Mutations in a minibinder against a Sel1 repeat family protein

The target was a Sel1 repeat family protein from Rhodospirillales, or possibly one domain of it.

Target sequence: MGSTLAANFNMGLDAAKKGDYAGALLQWVPLAEQGDTTAQINLGVMYEDGKGVPKNYQTAVKWYKLAAEQGDQRAQINLGLMYAKGKGVKSDNISAHMWWSVAAVNGDEDASSNIAIITKQMRAEDIRKAQKLAHECILRRYKGC

Starting binder sequence: MTEEDKEEDRRLERAVKYLIGMAERFLKKAAKSIRKNGKLSEELQQELEEMKTFAAAILEFYERMLEKRRRRRRR

Backbone model:
């Protein structure tokens, strides 16, 4: 047995299941710093929920955004929720719709459902703007969106 | 020393090494922010809080490791 990225991640998951969030952080912080999107999402969830860390929505958004900009659909969906609810960012239905539209192009049905819901709360002009921003985001390979 | 003990030591060393790197990068940015603005930016304050959280996790892991090894010696 040798340490691998998958083995290191799984040690963090096992620790978190037992309530050992210190052990989870020891595994996931280095992985997230190296760009592992699953570790980044898990740190985001820890900060969003205040598990093992003081709750901090801004930090959760930071980790979700790093993963979303790497094309991770789970993070794109979570980031959209943060914008829709104004958690750690100013509430912004255009940004929420944009991120969910990006995730939906990659085939995510939860993103499509979220779009349908938020569209009922948006003006047509804002929907069109969100769609345009999503296309531009994809052209930039998810960077700077 | 067991293989589990060796792995714990490697995990702790790796985590400390990452914290040192984080601190070095932070200090460079903090000095610039203080020189320019007389204070830490909001982003740097957030980064500092993340470093404090990771340091606390390292300490907790270390203390648990020591307690586990102490219990084993009572055999």
């Amino acid at each position: 047995m040798g340490s691998t990225l998958a083995a290191n991640f799984n040690m963090g998951l096992d620790a978190a299941k037992k309530g050992d969030y210190a052990g989870a952080l020891l595994q996931w912080v280095p992985l997230a710093e190296q760009g592992d999107t699953t570790a980044q999402i898990n740190l985001g969830v820890m900060y969003e929920d205040g598990k093992g860390v003081p709750k901090n929505y801004q930090t959760a958004v930071k980790w979700y955004k790093l993963a979303a900009e790497q094309g991770d659909q789970r993070a794109q969906i979570n980031l959209g929720l943060m914008y829709a609810k104004g958690k750690g960012v100013k509430s912004d239905n255009i940004s929420a719709h944009m991120w969910w539209s990006v995730a939906a192009v990659n085939g995510d049905e939860d993103a499509s459902s979220n779009i349908a819901i938020i569209t009922k709360q948006m003006r047509a002009e804002d929907i069109r703007k969100a769609q345009k921003l999503a296309h531009e985001c994809i052209l930039r390979r998810y960077k700077g969106c | 020393m067991t293989e589990e003990d060796k792995e714990e030591d490697r995990r702790l060393e790796r985590a400390v090494k990452y914290l040192i790197g984080m601190a070095e990068r932070f200090l460079k940015k903090a000095a610039k922010s203080i020189r320019k603005n007389g204070k830490l930016s909001e982003e740097l304050q957030q980064e500092l809080e993340e470093m404090k959280t990771f340091a606390a996790a390292i300490l907790e892991f270390y203390e648990r490791m020591l307690e586990k090894r102490r219990r084993r010696r009572r055999r």

All structures and effects described here were computed by a prediction model, not measured, and real binding may differ.

Thr53Val, in the binder's second helix, was predicted to be favorable for binding. Both side chains rested against the target's own Val53, so trading a hydroxyl for a methyl probably suited that nonpolar neighbor. Binder Phe54 also gained contact with target Leu26, while binder Gln46 lost target Gln58. This mutant became the reference, the design on which further mutations were made and judged.

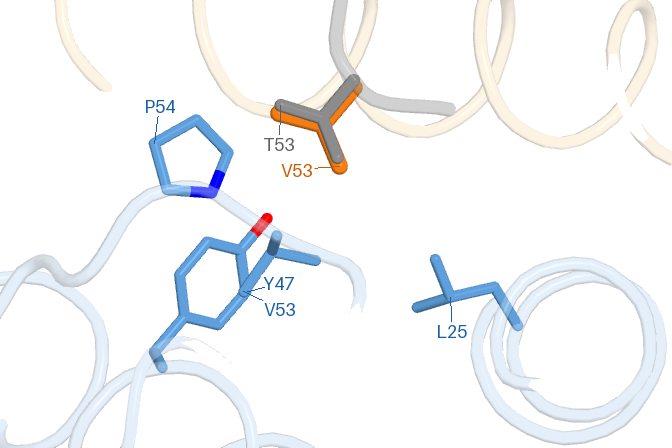
Thr53Val, with the old side chain in gray, the new one in orange, and target Leu25, Tyr47, Val53 and Pro54 in blue. Only one of the repeated predictions is pictured each time, with dashes for its possible hydrogen bonds; the discussion ignores those that don't recur across predictions.

Glu50Tyr, in the same helix, sharply lowered predicted binding. The glutamate had formed a salt bridge with target Lys62, hydrogen-bonded to Trp63 and lain against Thr59. The mutant could not be placed reliably on the target, perhaps because a bulky, neutral ring could not replace the charge pairing.

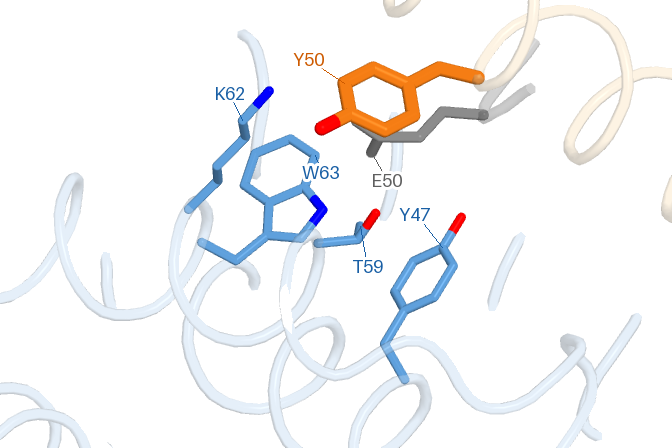
Glu50Tyr beside target Tyr47, Thr59, Lys62 and Trp63.

The modelled effect of Glu7Asn on binding was neutral. This first-helix glutamate only grazed target Met11, and asparagine made no lasting contact, so there was apparently little to lose. Glu7 stayed.

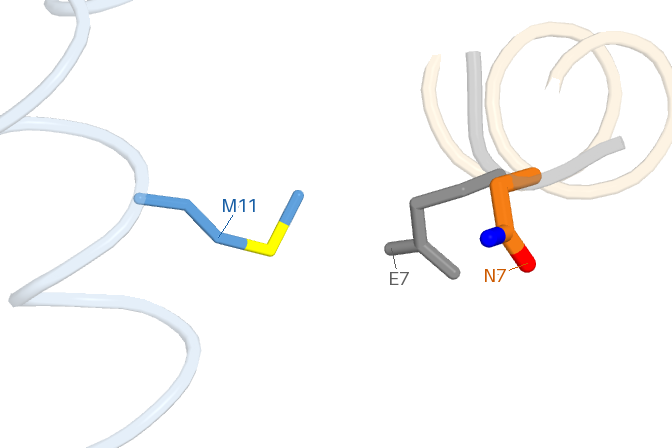
Glu7Asn with target Met11.

For the Gln46Tyr mutant, predicted affinity fell relative to the reference. In the second helix, glutamine's hydrogen bond to target Thr59 gave way to a tyrosine bond to Gln58 and contact with Lys62. Binder Glu43 gained a salt bridge to that lysine, but binder Glu50 lost its contact with target Thr59 and its hydrogen bond to Trp63. Disturbing this polar cluster may have outweighed the gains.

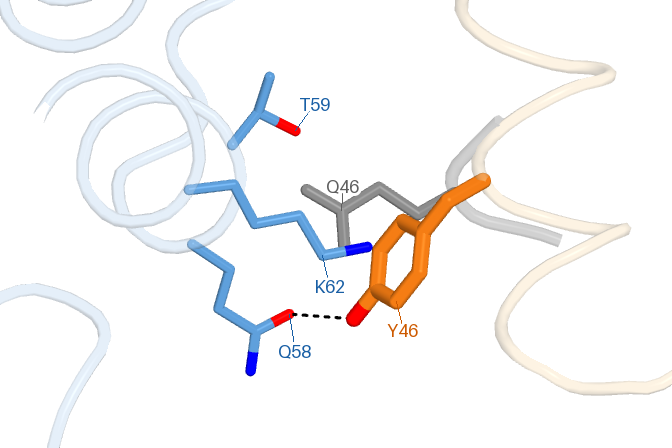
Gln46Tyr near target Gln58, Thr59 and Lys62.

The Phe61Met mutant was expected to bind about as tightly as the reference. The second-helix phenylalanine had leaned on target Leu26, and methionine reached Ala22 and Gly23 as well. Among other shifts, binder Arg11 lost its hydrogen bond to the target Gly23 backbone, and binder Phe54 lost target Pro30. Gains and losses seemed to cancel, and Phe61 was retained.

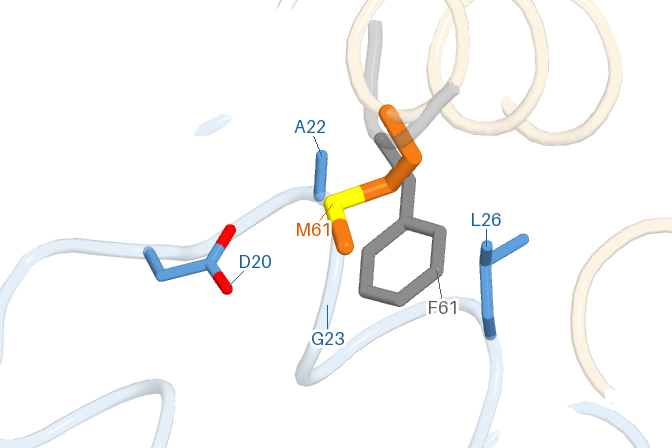
Phe61Met with target Asp20, Ala22, Gly23 and Leu26.

With Val53Phe, computed binding deteriorated severely. The binder's valine had sat against target Val53, whereas the mutant had no dependable bound arrangement. Since threonine and valine both fitted here, the ring was probably too large for the site.

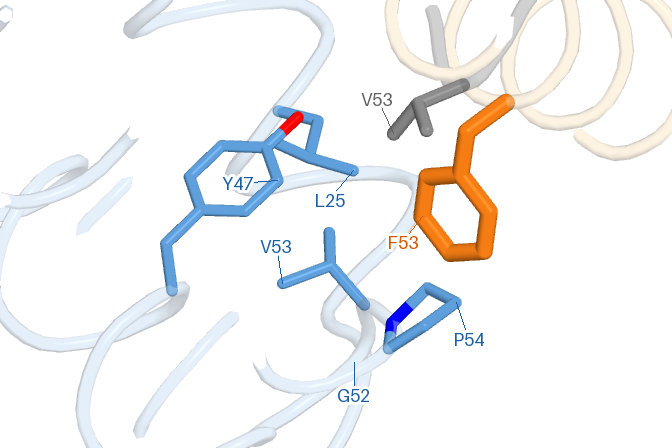
Binder mutation Val53Phe among target Leu25, Tyr47, Gly52, Val53 and Pro54.

Arg11Tyr, in the first helix, was predicted to be strongly unfavorable for binding. Arginine had lain along target Met11 and Gln27 and hydrogen-bonded to the backbone of Gly23. A rigid aromatic ring may have fitted this surface poorly, though the mutant complex was too uncertain to show how.

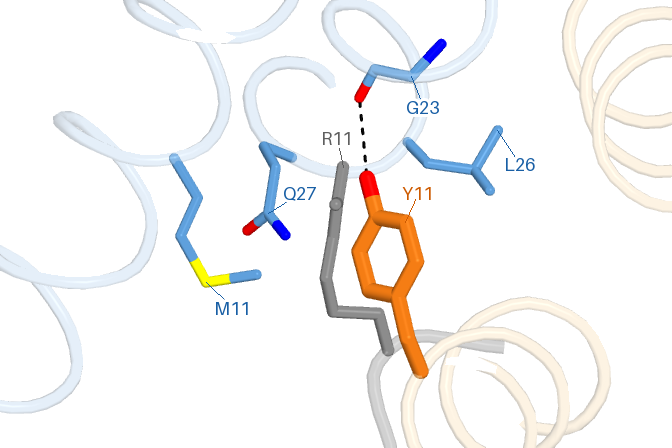
Arg11Tyr beside target Met11, Gly23, Leu26 and Gln27.

Tyr18His, also in the first helix, raised predicted binding. Histidine kept tyrosine's contacts with target Pro30 and Glu33 and added a hydrogen bond to Glu33. That glutamate also gained contact with binder Met22 and a salt bridge with binder Arg25, although binder Ile58 lost target Leu26. The smaller polar ring plausibly let the helix settle around the carboxylate. This mutant became the reference.

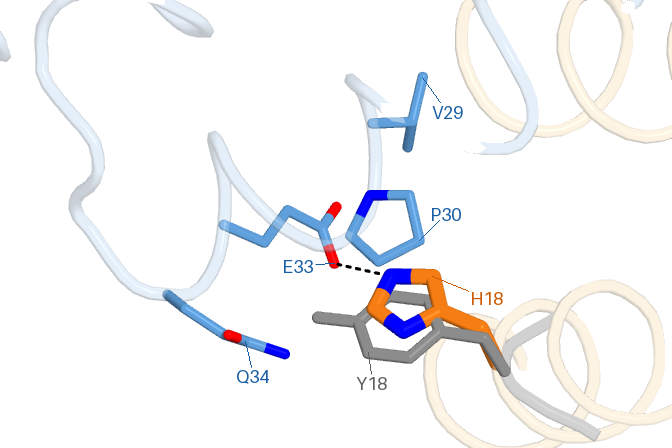
Tyr18His with target Val29, Pro30, Glu33 and Gln34.

The computed effect of Ile20Lys on binding was neutral. Neither side chain at this first-helix position engaged the target consistently. Binder Gln46 gained a hydrogen bond to the target Gln58 backbone without evident benefit, and the mutation was not kept.

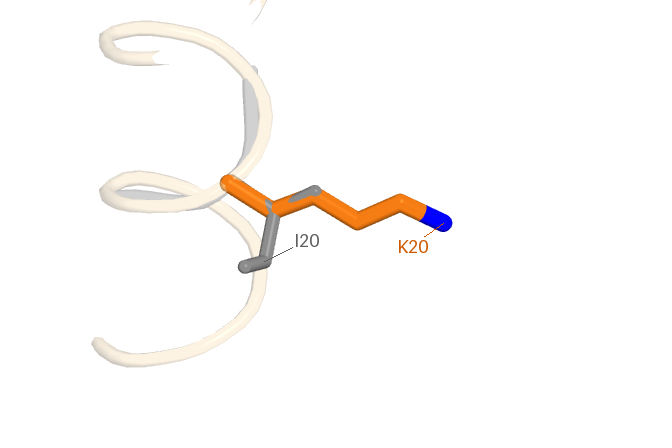
Ile20Lys, with no target residue near enough to be drawn.

For the Met22Lys mutant, predicted affinity stayed level. Lysine preserved this first-helix contact with target Glu33 and added a salt bridge, but binder Arg25 lost its own bridge to that glutamate and binder His18 no longer nestled against it. One charge pair seemingly just replaced another, and Met22 remained.

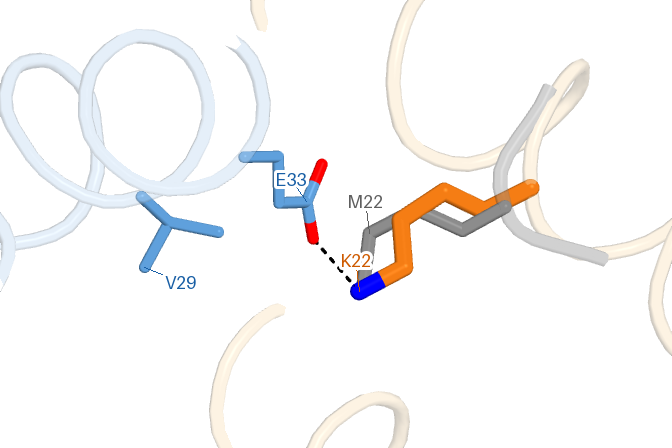
Met22Lys near target Val29 and Glu33.

The Ala57Ile mutant was expected to bind far more weakly than the reference. The second-helix alanine had fitted against target Ala22 and Leu25, and isoleucine additionally touched target Leu26 and Val53. However, binder Gln46 and Glu50 lost their hold on target Thr59, and Glu50 came near the like charge of target Glu33. The branched side chain probably pushed the helix out of position, so its extra contacts came at a high price.

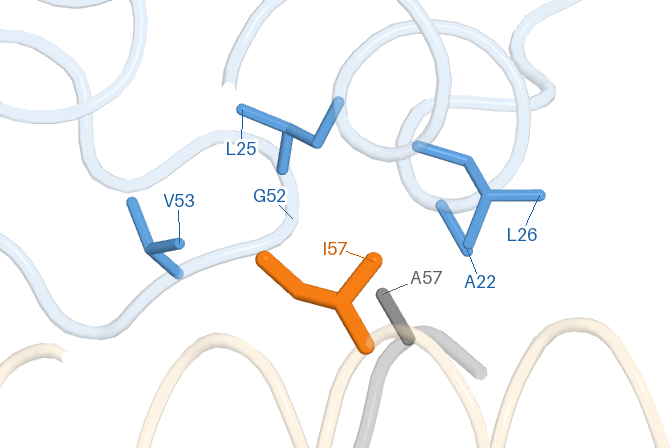
Ala57Ile among target Ala22, Leu25, Leu26, Gly52 and Val53.

With Phe54Ala, modelled binding deteriorated greatly. From the second helix, the ring had covered a hydrophobic patch formed by target Leu25, Leu26, Val29 and Pro30. No trustworthy complex emerged without it, suggesting that it was an anchor for which a methyl group was much too small a substitute.

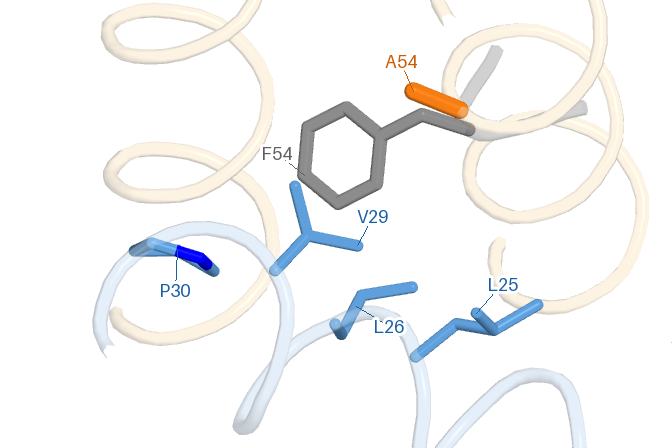
Phe54Ala with target Leu25, Leu26, Val29 and Pro30.

Glu7Arg was predicted to be neutral for binding. The glutamate's faint contact with target Met11 disappeared, and arginine found no stable partner on the target. Neither removing nor reversing the charge had mattered, which suggested a peripheral position. The reference was unchanged.

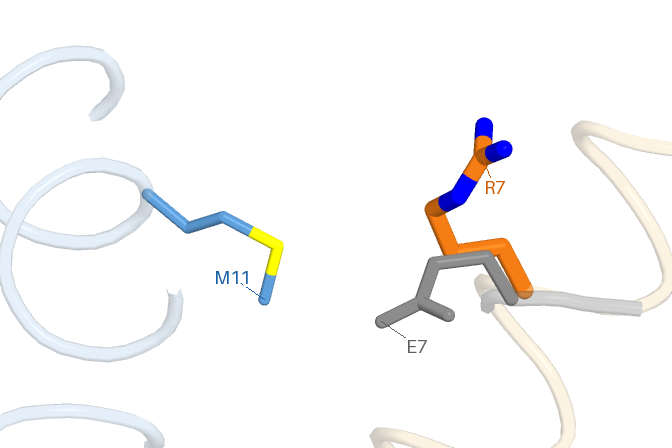
Glu7Arg beside target Met11.

Arg14Gln kept predicted binding steady. This first-helix arginine only brushed target Asn8, Met11 and Gln27, and glutamine made no persistent contact. Those glancing interactions apparently contributed little, and Arg14 was left in place.

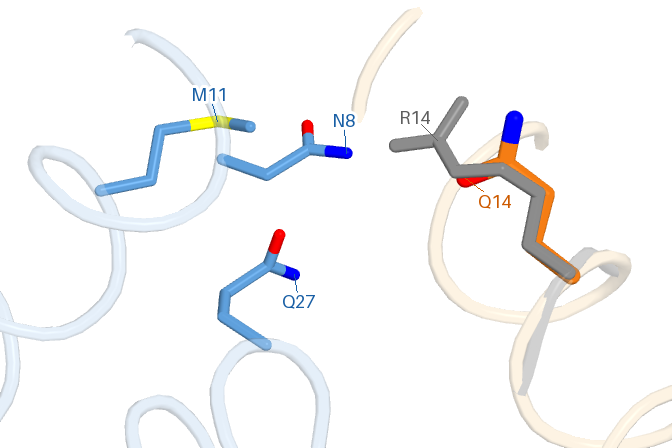
Arg14Gln near target Asn8, Met11 and Gln27.

The modelled effect of Ala15Leu on binding was strongly detrimental. Like alanine, leucine met target Leu26 from the first helix. Binder Arg11 lost its hydrogen bond to target Gly23 and its contact with Gln27, while binder Ala57 shifted from target Leu25 to Leu26. Leucine may have altered how the two helices sat on the target.

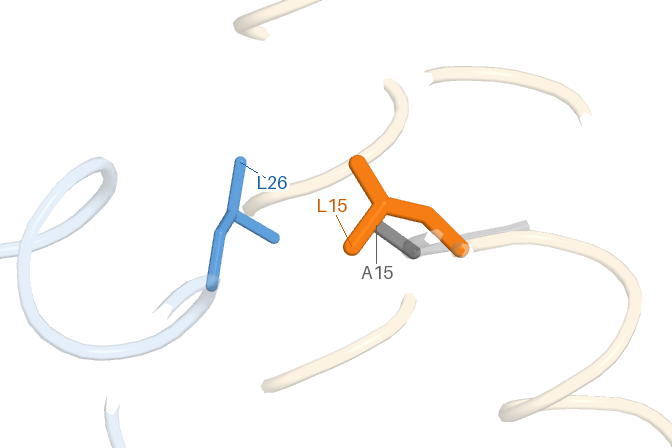
Ala15Leu with target Leu26.

The Ala15Phe mutant was expected to bind about as tightly as the reference. Phenylalanine also met target Leu26 and cost binder Arg11 the same interactions. Neither size alone nor those losses could therefore account for the leucine result, and the contacts left the difference unexplained. Ala15 was retained.

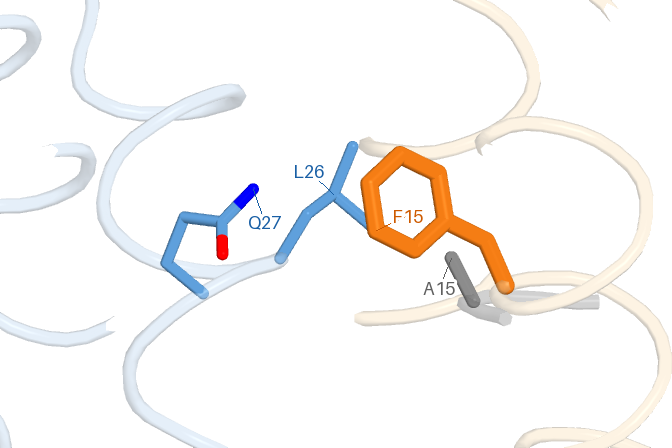
Ala15Phe beside target Leu26 and Gln27.

With Arg11Thr, predicted binding improved over the reference. Threonine gave up the hydrogen bond to the target Gly23 backbone, but rested on Leu26 and hydrogen-bonded to Gln27. Binder Arg14 also bonded to target Gln27, and binder Ile58 regained target Leu26. A short side chain bearing both a methyl and a hydroxyl probably matched this mixed surface better than arginine or tyrosine. This mutant became the reference.

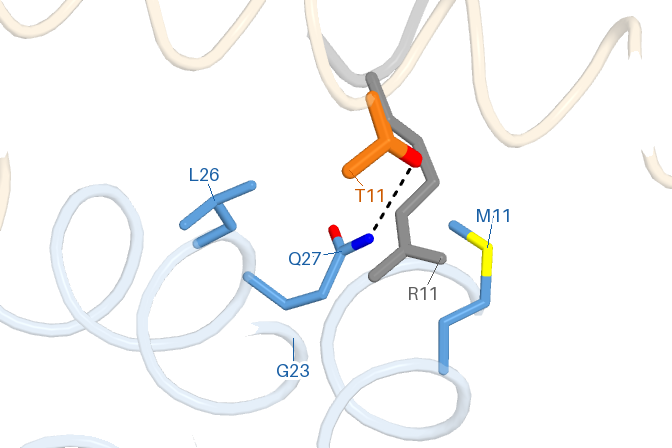
Arg11Thr with target Met11, Gly23, Leu26 and Gln27.

Glu49Asn, in the second helix, was computed to be neutral for binding. Glutamate had no regular partner on the target, and asparagine only skimmed target Asn56, presumably too lightly to matter. It was not carried forward.

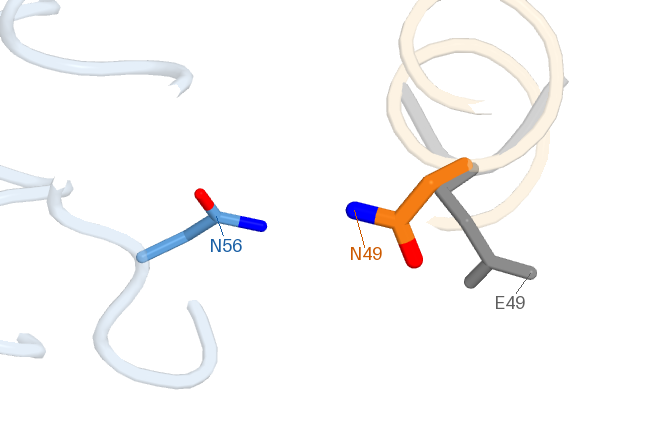
Glu49Asn near target Asn56.

Phe61Tyr held predicted binding steady. Both rings lay against target Gly23 and Leu26, and the added hydroxyl found no hydrogen-bond partner on the target. Phe61 stayed.

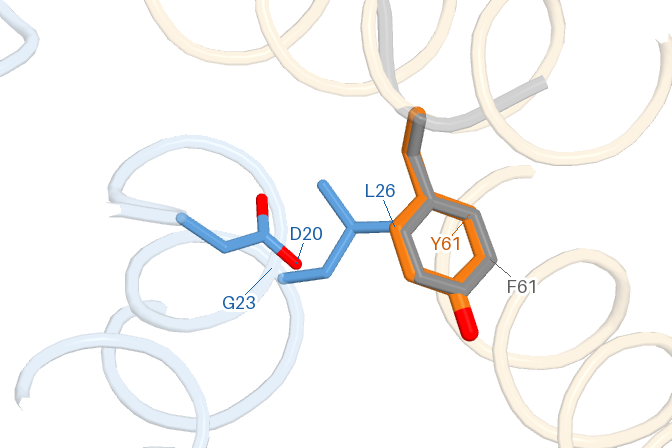
Phe61Tyr beside target Asp20, Gly23 and Leu26.

The best design overall combined Thr53Val, Tyr18His and Arg11Thr. Its interface was modelled with confidence, and it was predicted to bind far better than the starting binder.

Final binder sequence: MTEEDKEEDRTLERAVKHLIGMAERFLKKAAKSIRKNGKLSEELQQELEEMKVFAAAILEFYERMLEKRRRRRRR

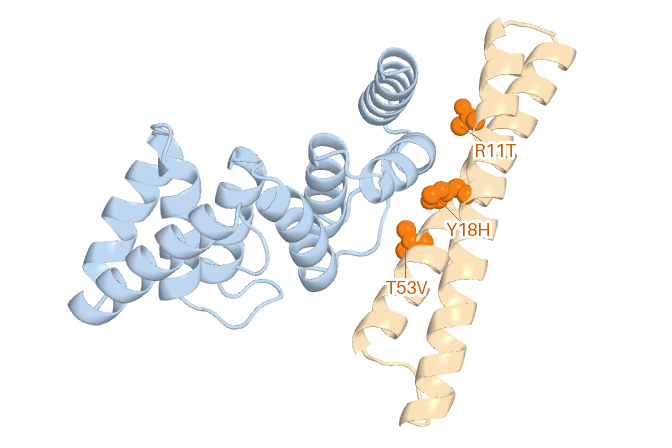
The final complex, with the target in pale blue, the binder in pale orange and the side chains that differ from the start as orange spheres.

The predictions favored a closely fitted nonpolar center. It consisted of a large ring at binder position 54 over target Leu25, Leu26, Val29 and Pro30, a small alanine at 57 against target Ala22 and Leu25, and a compact valine at 53 against target Val53. Binder Thr11, Ala15, Ile58 and Phe61 also surrounded target Leu26, with methionine or tyrosine tolerated at 61 and phenylalanine at 15.

Around that center, they favored matched polar partners: a short hydrogen-bonding residue at binder position 11 for target Gln27, His18 and a nearby positive charge for target Glu33, Gln46 for target Thr59, and an acid at 50 for target Lys62 and Trp63. Binder Arg64 paired with target Asp20, though its contribution was not tested. The substitutions tried at binder positions 7, 14, 20, 22 and 49 made little difference. The binder changes to avoid, as far as the predictions went, were aromatic rings at 11, 46, 50 and 53, leucine at 15, branched bulk at 57, and cutting Phe54 back to a small side chain.